User: The target is a Streptomyces carbonic anhydrase: MVLGHQRCGAVKAAYESLRDGEPLPGNLQAIVKALQPAYEQAVSEGGADPVETMTRAQVTLTAADLRSNQDLAPLVGKGALAVVGAYYSFDTGKVEVLVGAPS

The starting design is an 86-residue minibinder: SNKLFEKNLDKIAKFAFKRAKKIVKKIAKENGFEDLEVEDEDLHLGIVIAILKSDGTFEVSASVLYFSEKNKIAKDLHLYLGTLKV

Modelled complex:
Amino acid sequence: MVLGHQRCGAVKAAYESLRDGEPLPGNLQAIVKALQPAYEQAVSEGGADPVETMTRAQVTLTAADLRSNQDLAPLVGKGALAVVGAYYSFDTGKVEVLVGAPS
Amino acid sequence: SNKLFEKNLDKIAKFAFKRAKKIVKKIAKENGFEDLEVEDEDLHLGIVIAILKSDGTFEVSASVLYFSEKNKIAKDLHLYLGTLKV
């Protein structure tokens, strides 16, 4: 399971840093770089809550990368491994499946 | 197989988050940060691994990022979170 959650501080900090062009101090900057693809997707999609959009994007991008990994993809293809991307809401206590759920 | 995992995704997520928060608080205390407040927003659970055992329980582990801009801390951890009965 790739798990994102509502009001993630790392995502918020990365969003604000990339939006404003203000680097985070020290080793925190590595987190901004890791989240840049999710930021770019969030900005492209638009919406009222870019931090939440970015959180969901990070989940879906990470799950896609795991599902396409050379060593994991055969296990996923034959049902030996499930890779699910999910979002957890603190307000509702509900988990939303974003990717990898069987239909 | 995967049906039990898919049926219990919310239980696994809640368990993983609750266990991760408790363990991060313990690690902080053990490393001399006794008064470190760990908020829900400070945790990022990236990859949660749930392994189904023959007795129908899950063994749960995760990659966890503790990230606090307030405390100027970013710590990447690989944690055993425990076993979950479903």

Where does it sit?

Advisor: The binder's first strand pairs with the target strand carrying Met1 and Leu3. Its first helix lies across target Val84, Tyr88 and Val95, while its second strand meets a helical patch around target Ala10 and Ile31. All structures and binding effects here are computed estimates that experiments would need to confirm. Each mutant is compared with the reference, the best design so far.

User: Binder loop residue His44 rests against target Cys8. Is His44→Ala predicted to bind worse?

Advisor: No, better, and it becomes the reference. Alanine only grazes target His5 and Cys8, so the gain may come from removing an awkwardly fitting ring. Contacts along the binder's first helix also shift.

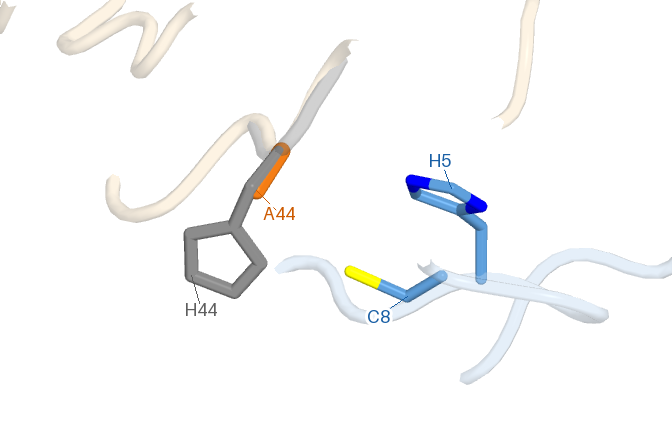
His44→Ala beside target His5 and Cys8, with the old side chain gray, the new one orange and target residues blue. Throughout, dashed lines are the polar contacts of just the one model drawn; the text counts only contacts that most of the models share.

User: In the binder's strands, Gly46 makes backbone hydrogen bonds with target Leu3, and Phe67 touches target Gly9, Ala10, Ala13, Leu28 and Ile31. Could Gly46→Phe + Phe67→Tyr weaken the interaction?

Advisor: Unlikely; the pair is predicted to strengthen it, and both swaps carry forward. Phe46 keeps the backbone pairing and adds side-chain contact with target Leu3, while Tyr67 keeps the same neighbors. Phenylalanine offers greasy surface and suits a strand better than glycine, but this mutant alone cannot assign the credit.

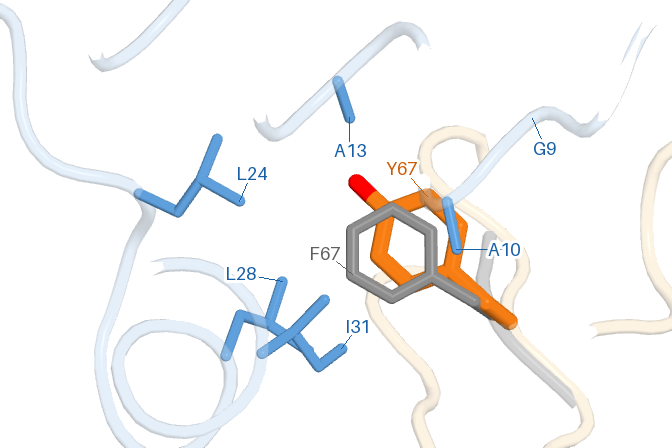
Phe67→Tyr among target Gly9, Ala10, Ala13, Leu24, Leu28 and Ile31.

User: The binder's helical Asn2 hydrogen-bonds to target Gly79's backbone. Its loop residue Glu41 forms a salt bridge with target Arg7 and pairs backbones with Gly9. Is Asn2→His + Glu41→Lys an improvement?

Advisor: No; predicted binding is neither better nor worse, so the reference stays. His2 keeps the hydrogen bond and adds contact with target Gly79, Leu81 and Ala82. Lys41 loses Arg7 but keeps the backbone pairing. Either both swaps matter little or they cancel.

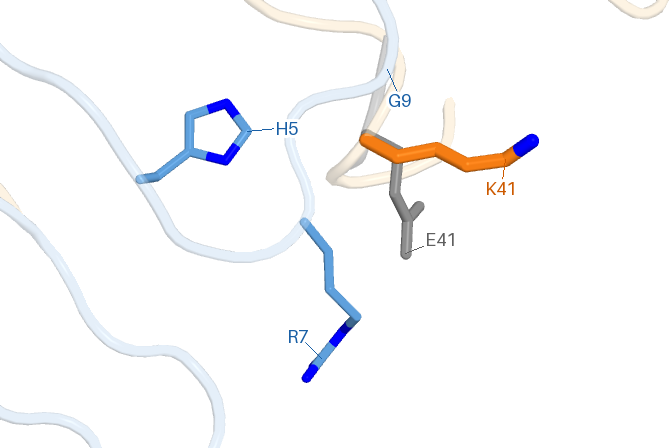
Glu41→Lys near target His5, Arg7 and Gly9.

User: Binder Tyr67 occupies the target's helical patch, from Gly9 to Ile31. Rank Tyr67→Phe against the reference: which should bind more strongly?

Advisor: The mutant appears stronger in the predictions and becomes the reference. The ring keeps its neighbors, and binder Ala74 gains a backbone hydrogen bond to target Asn27. This largely nonpolar patch probably has little use for a hydroxyl. With position 67 restored, the earlier gain can be credited to Gly46→Phe.

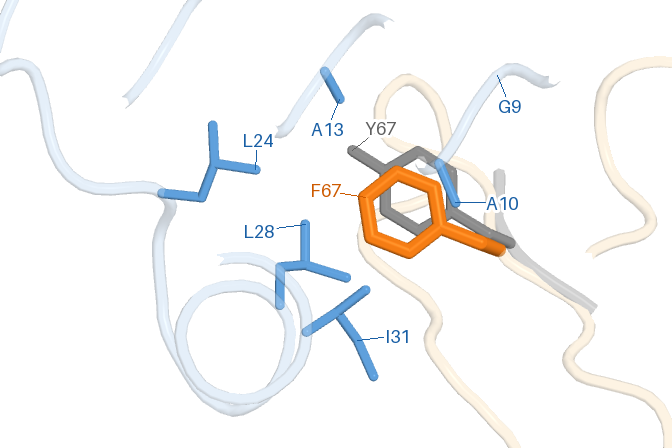
Tyr67→Phe among target Gly9, Ala10, Ala13, Leu24, Leu28 and Ile31.

User: Val48, in the binder's first strand, pairs backbones with target Met1. After Val48→Phe, should the binder attach better?

Advisor: No, it is predicted to attach far less well. The ring adds contact with target Met1 and Leu3, but the binder's first helix loses contacts with target Gly79, Ala82 and Val84. The extra bulk may nudge that helix out of place.

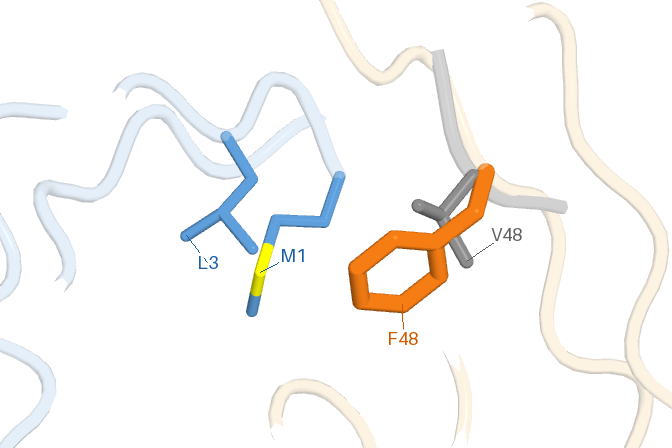
Val48→Phe beside target Met1 and Leu3.

User: Binder Asn2 hydrogen-bonds to target Gly79 from the start of the helix. True or false: Asn2→Ser weakens binding.

Advisor: False; predicted binding barely shifts, and the reference is unchanged. Serine makes no lasting target contact, suggesting that this peripheral hydrogen bond is worth little.

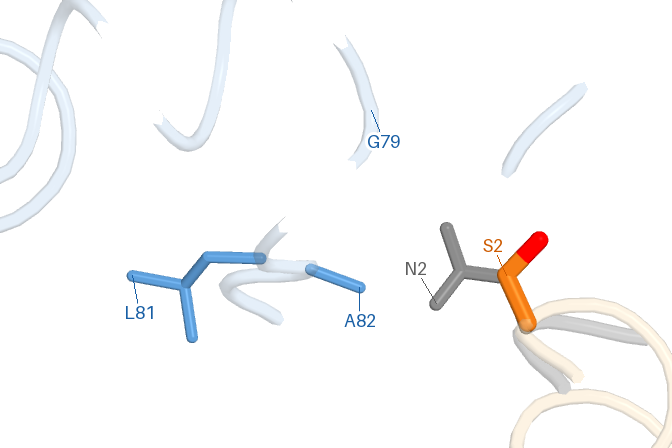
Asn2→Ser near target Gly79, Leu81 and Ala82.

User: Binder Phe46 meets target Leu3 through both backbone and side chain. Is Phe46→Leu going to bind worse?

Advisor: Yes, the prediction is worse. The backbone pairing survives, but the side-chain contact goes, as does binder Ile12's contact with target Met1. Leucine is hydrophobic too, so the ring's reach and shape probably matter.

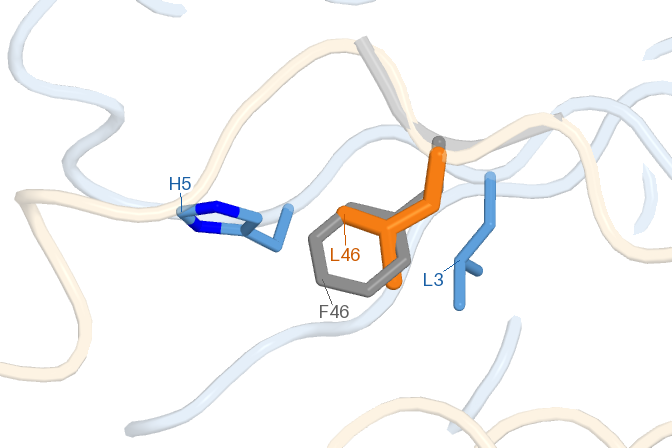
Phe46→Leu beside target Leu3 and His5.

User: Glu6, in the binder's first helix, leans against target Pro102. Could Glu6→Asp weaken the interaction?

Advisor: Unlikely; computed binding stays similar, and Glu6 is kept. The shorter acid still reaches Pro102. Binder Asn2 loses its hydrogen bond to target Gly79, again suggesting that bond is dispensable.

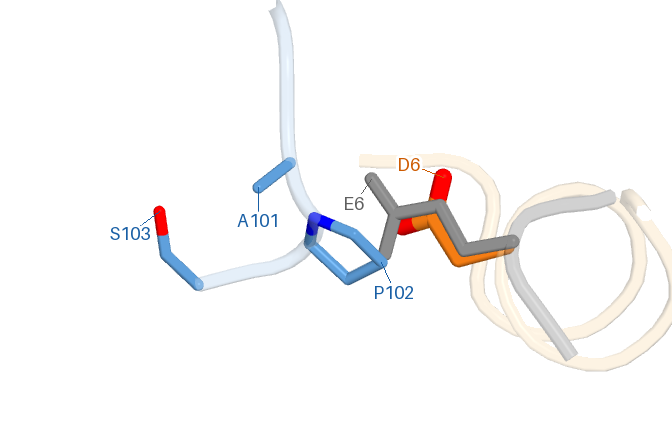
Glu6→Asp near target Ala101, Pro102 and Ser103.

User: In the same helix, Phe17 nestles against target His5, Tyr88 and Phe90. Does Phe17→Lys improve binding?

Advisor: No, it is a predicted regression. Lysine touches those residues and target Leu3 too, but the helix loses contacts with target Met1, Val84 and Val95. A flexible, charged chain is probably a poor substitute for a ring in this aromatic cluster.

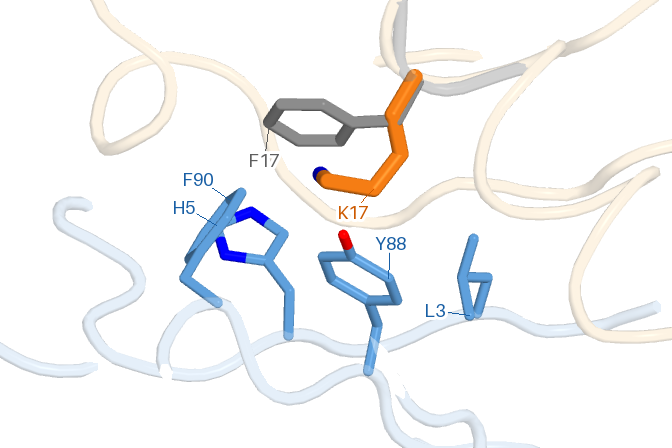
Phe17→Lys among target Leu3, His5, Tyr88 and Phe90.

User: Binder loop residue Leu43 hydrogen-bonds through its backbone to target His5. Which binds more strongly, Leu43→Tyr or the reference?

Advisor: The reference, by a wide predicted margin. Tyr43 keeps that bond, and although binder Ile12 loses target Met1, new contacts appear elsewhere, including a salt bridge from binder Glu41 to target Arg7. The contacts don't explain the drop; perhaps the larger ring fits the loop poorly.

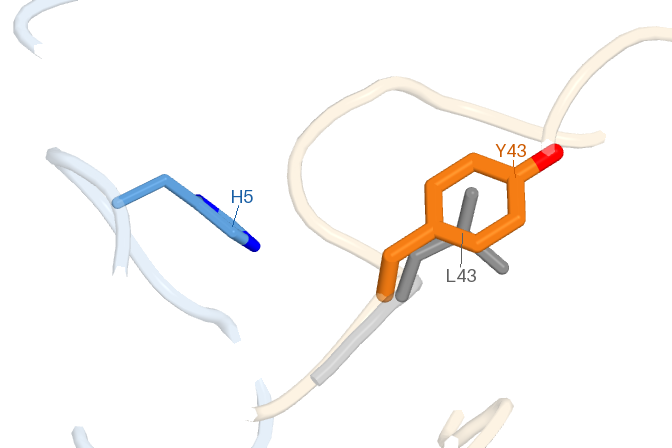
Leu43→Tyr beside target His5.

User: Ile47, in the binder's first strand, just brushes target Met1 and Leu66. Does Ile47→Leu make the binder attach better?

Advisor: No, it is expected to attach less well. Leucine brushes the same residues plus target Val2, so the contacts give little explanation. Isoleucine branches close to the backbone, which generally favors strands and may steady this one.

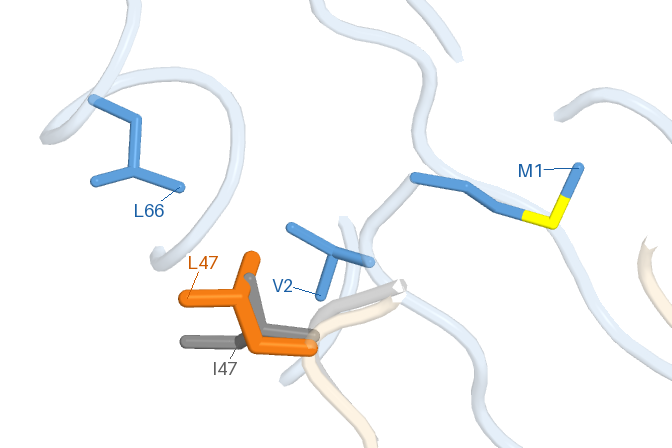
Ile47→Leu near target Met1, Val2 and Leu66.

User: In the current reference, binder Glu41 lies against target Arg7 and pairs backbones with Gly9. True or false: Glu41→Met weakens binding.

Advisor: False; the computed binding hardly moves, so Glu41 stays. Methionine loses Arg7 and keeps the backbone pairing, as lysine does. This position seems to contribute mainly through its backbone.

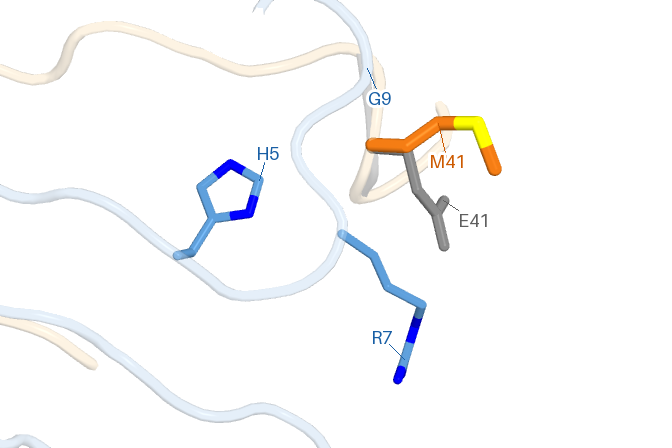
Glu41→Met near target His5, Arg7 and Gly9.

User: Binder Phe67 spans target Gly9, Ala10, Ala13, Leu28 and Ile31. Will Phe67→Val bind worse?

Advisor: Yes, far worse in the predictions. Valine reaches only target Ala10 and Ile31, and the binder's first helix loses contacts with target Met1 and Val84. The target's small glycine and alanines probably leave a hollow that a ring fills and valine cannot.

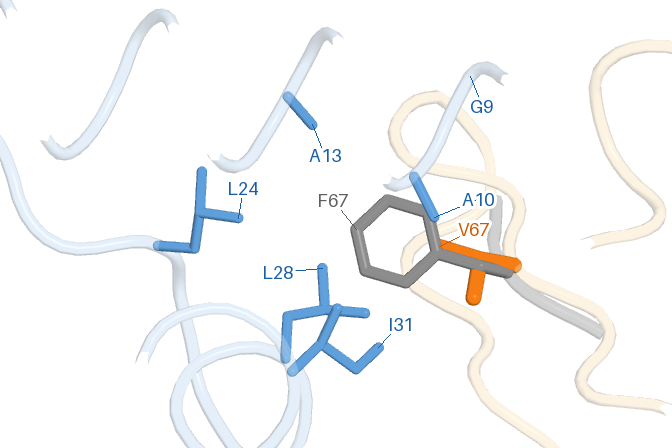
Phe67→Val among target Gly9, Ala10, Ala13, Leu24, Leu28 and Ile31.

User: Binder Phe46 and Val48 pair with target Leu3 and Met1 respectively, with the ring also covering Leu3. Could Phe46→Met + Val48→Phe weaken the interaction?

Advisor: Yes, it is predicted to weaken it greatly. Met46 keeps only the backbone pairing. Phe48 touches target Met1 and Leu3, while the binder's helix again loses contacts with target Gly79, Ala82 and Val84. Val48→Phe alone gives a large predicted loss, so methionine's share is unclear.

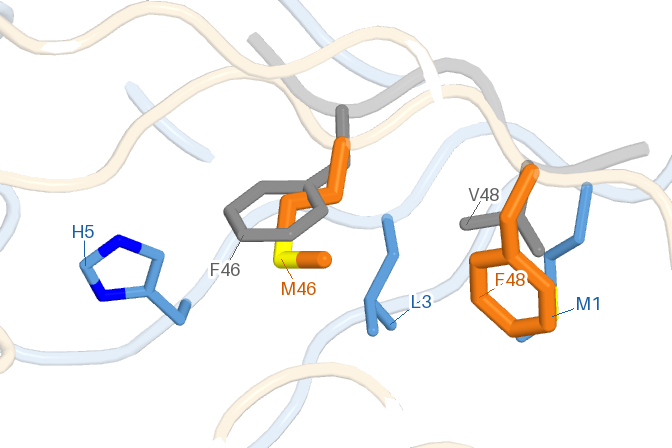
Phe46→Met + Val48→Phe beside target Met1, Leu3 and His5.

User: Binder Glu6 touches target Pro102, and binder Val48 pairs with target Met1. Is Glu6→Phe + Val48→Phe an improvement?

Advisor: No, a large predicted regression. Phe6 spreads across target Val84, Val97, Ala101 and Pro102, and Phe48 again touches Met1 and Leu3. Yet binder Asn2 and Phe5 lose their contacts with target Gly79, Ala82 and Val84. The added surface apparently cannot make up for Phe48, and what Phe6 would do alone is unknown.

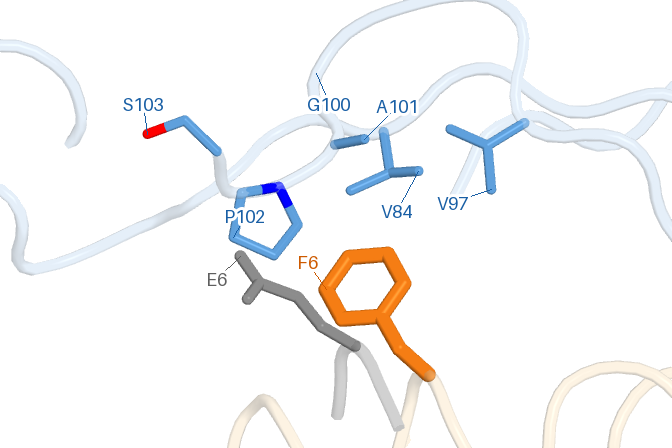
Glu6→Phe near target Val84, Val97, Ala101 and Pro102.

User: The binder's helical Lys14 lies along target Tyr88 and hydrogen-bonds to Gly93's backbone. How does Lys14→Glu rank against the reference?

Advisor: The reference is predicted to bind more strongly. Glutamate holds no stable target contact, and the helix loses contacts with target Val84 and Val95. Lysine probably fits because its long chain can lie against the ring while its amine donates a hydrogen bond to a backbone carbonyl, which glutamate cannot do.

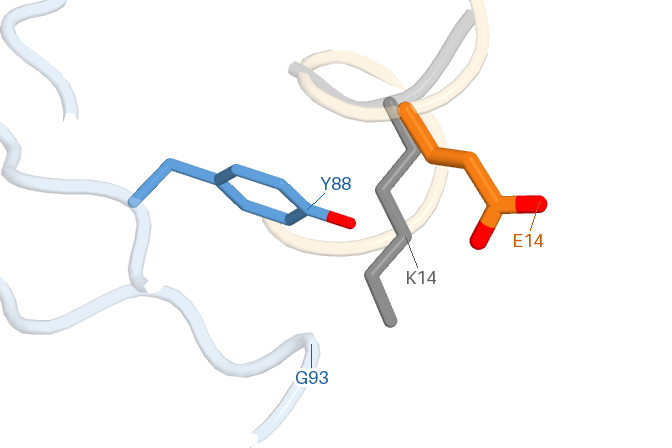
Lys14→Glu near target Tyr88 and Gly93.

User: Which design comes out best overall?

Advisor: The one carrying His44→Ala + Gly46→Phe, with Phe67 restored. It is predicted to bind far better than the start, with a confidently modelled interface.

Its sequence is: SNKLFEKNLDKIAKFAFKRAKKIVKKIAKENGFEDLEVEDEDLALFIVIAILKSDGTFEVSASVLYFSEKNKIAKDLHLYLGTLKV

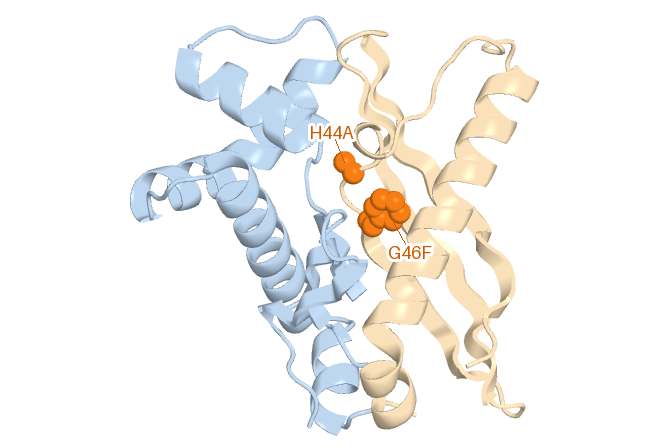
The final complex, with the target pale blue, the binder pale orange and side chains that differ from the start as orange spheres.

User: What does this target want from a binder?

Advisor: The predictions favor backbone pairing with target Met1 and Leu3, supported by well-placed rings: binder Phe46 over target Leu3, binder Phe67 in the patch around target Ala10 and Ile31, and binder Phe17 against target His5, Tyr88 and Phe90. Elsewhere in the binder, they favor a long hydrogen-bond donor like Lys14, a small residue like Ala44, and keeping Leu43, Ile47 and Val48. Binder positions 2 and 41 look tolerant, and position 6 accepts either acid.

They argue against bulky rings at binder positions 43 and 48, smaller side chains at 46 and 67, a hydroxyl on ring 67, lysine at 17 and glutamate at 14. Extra contacts alone do not secure better predicted binding, especially when the first helix loses its own.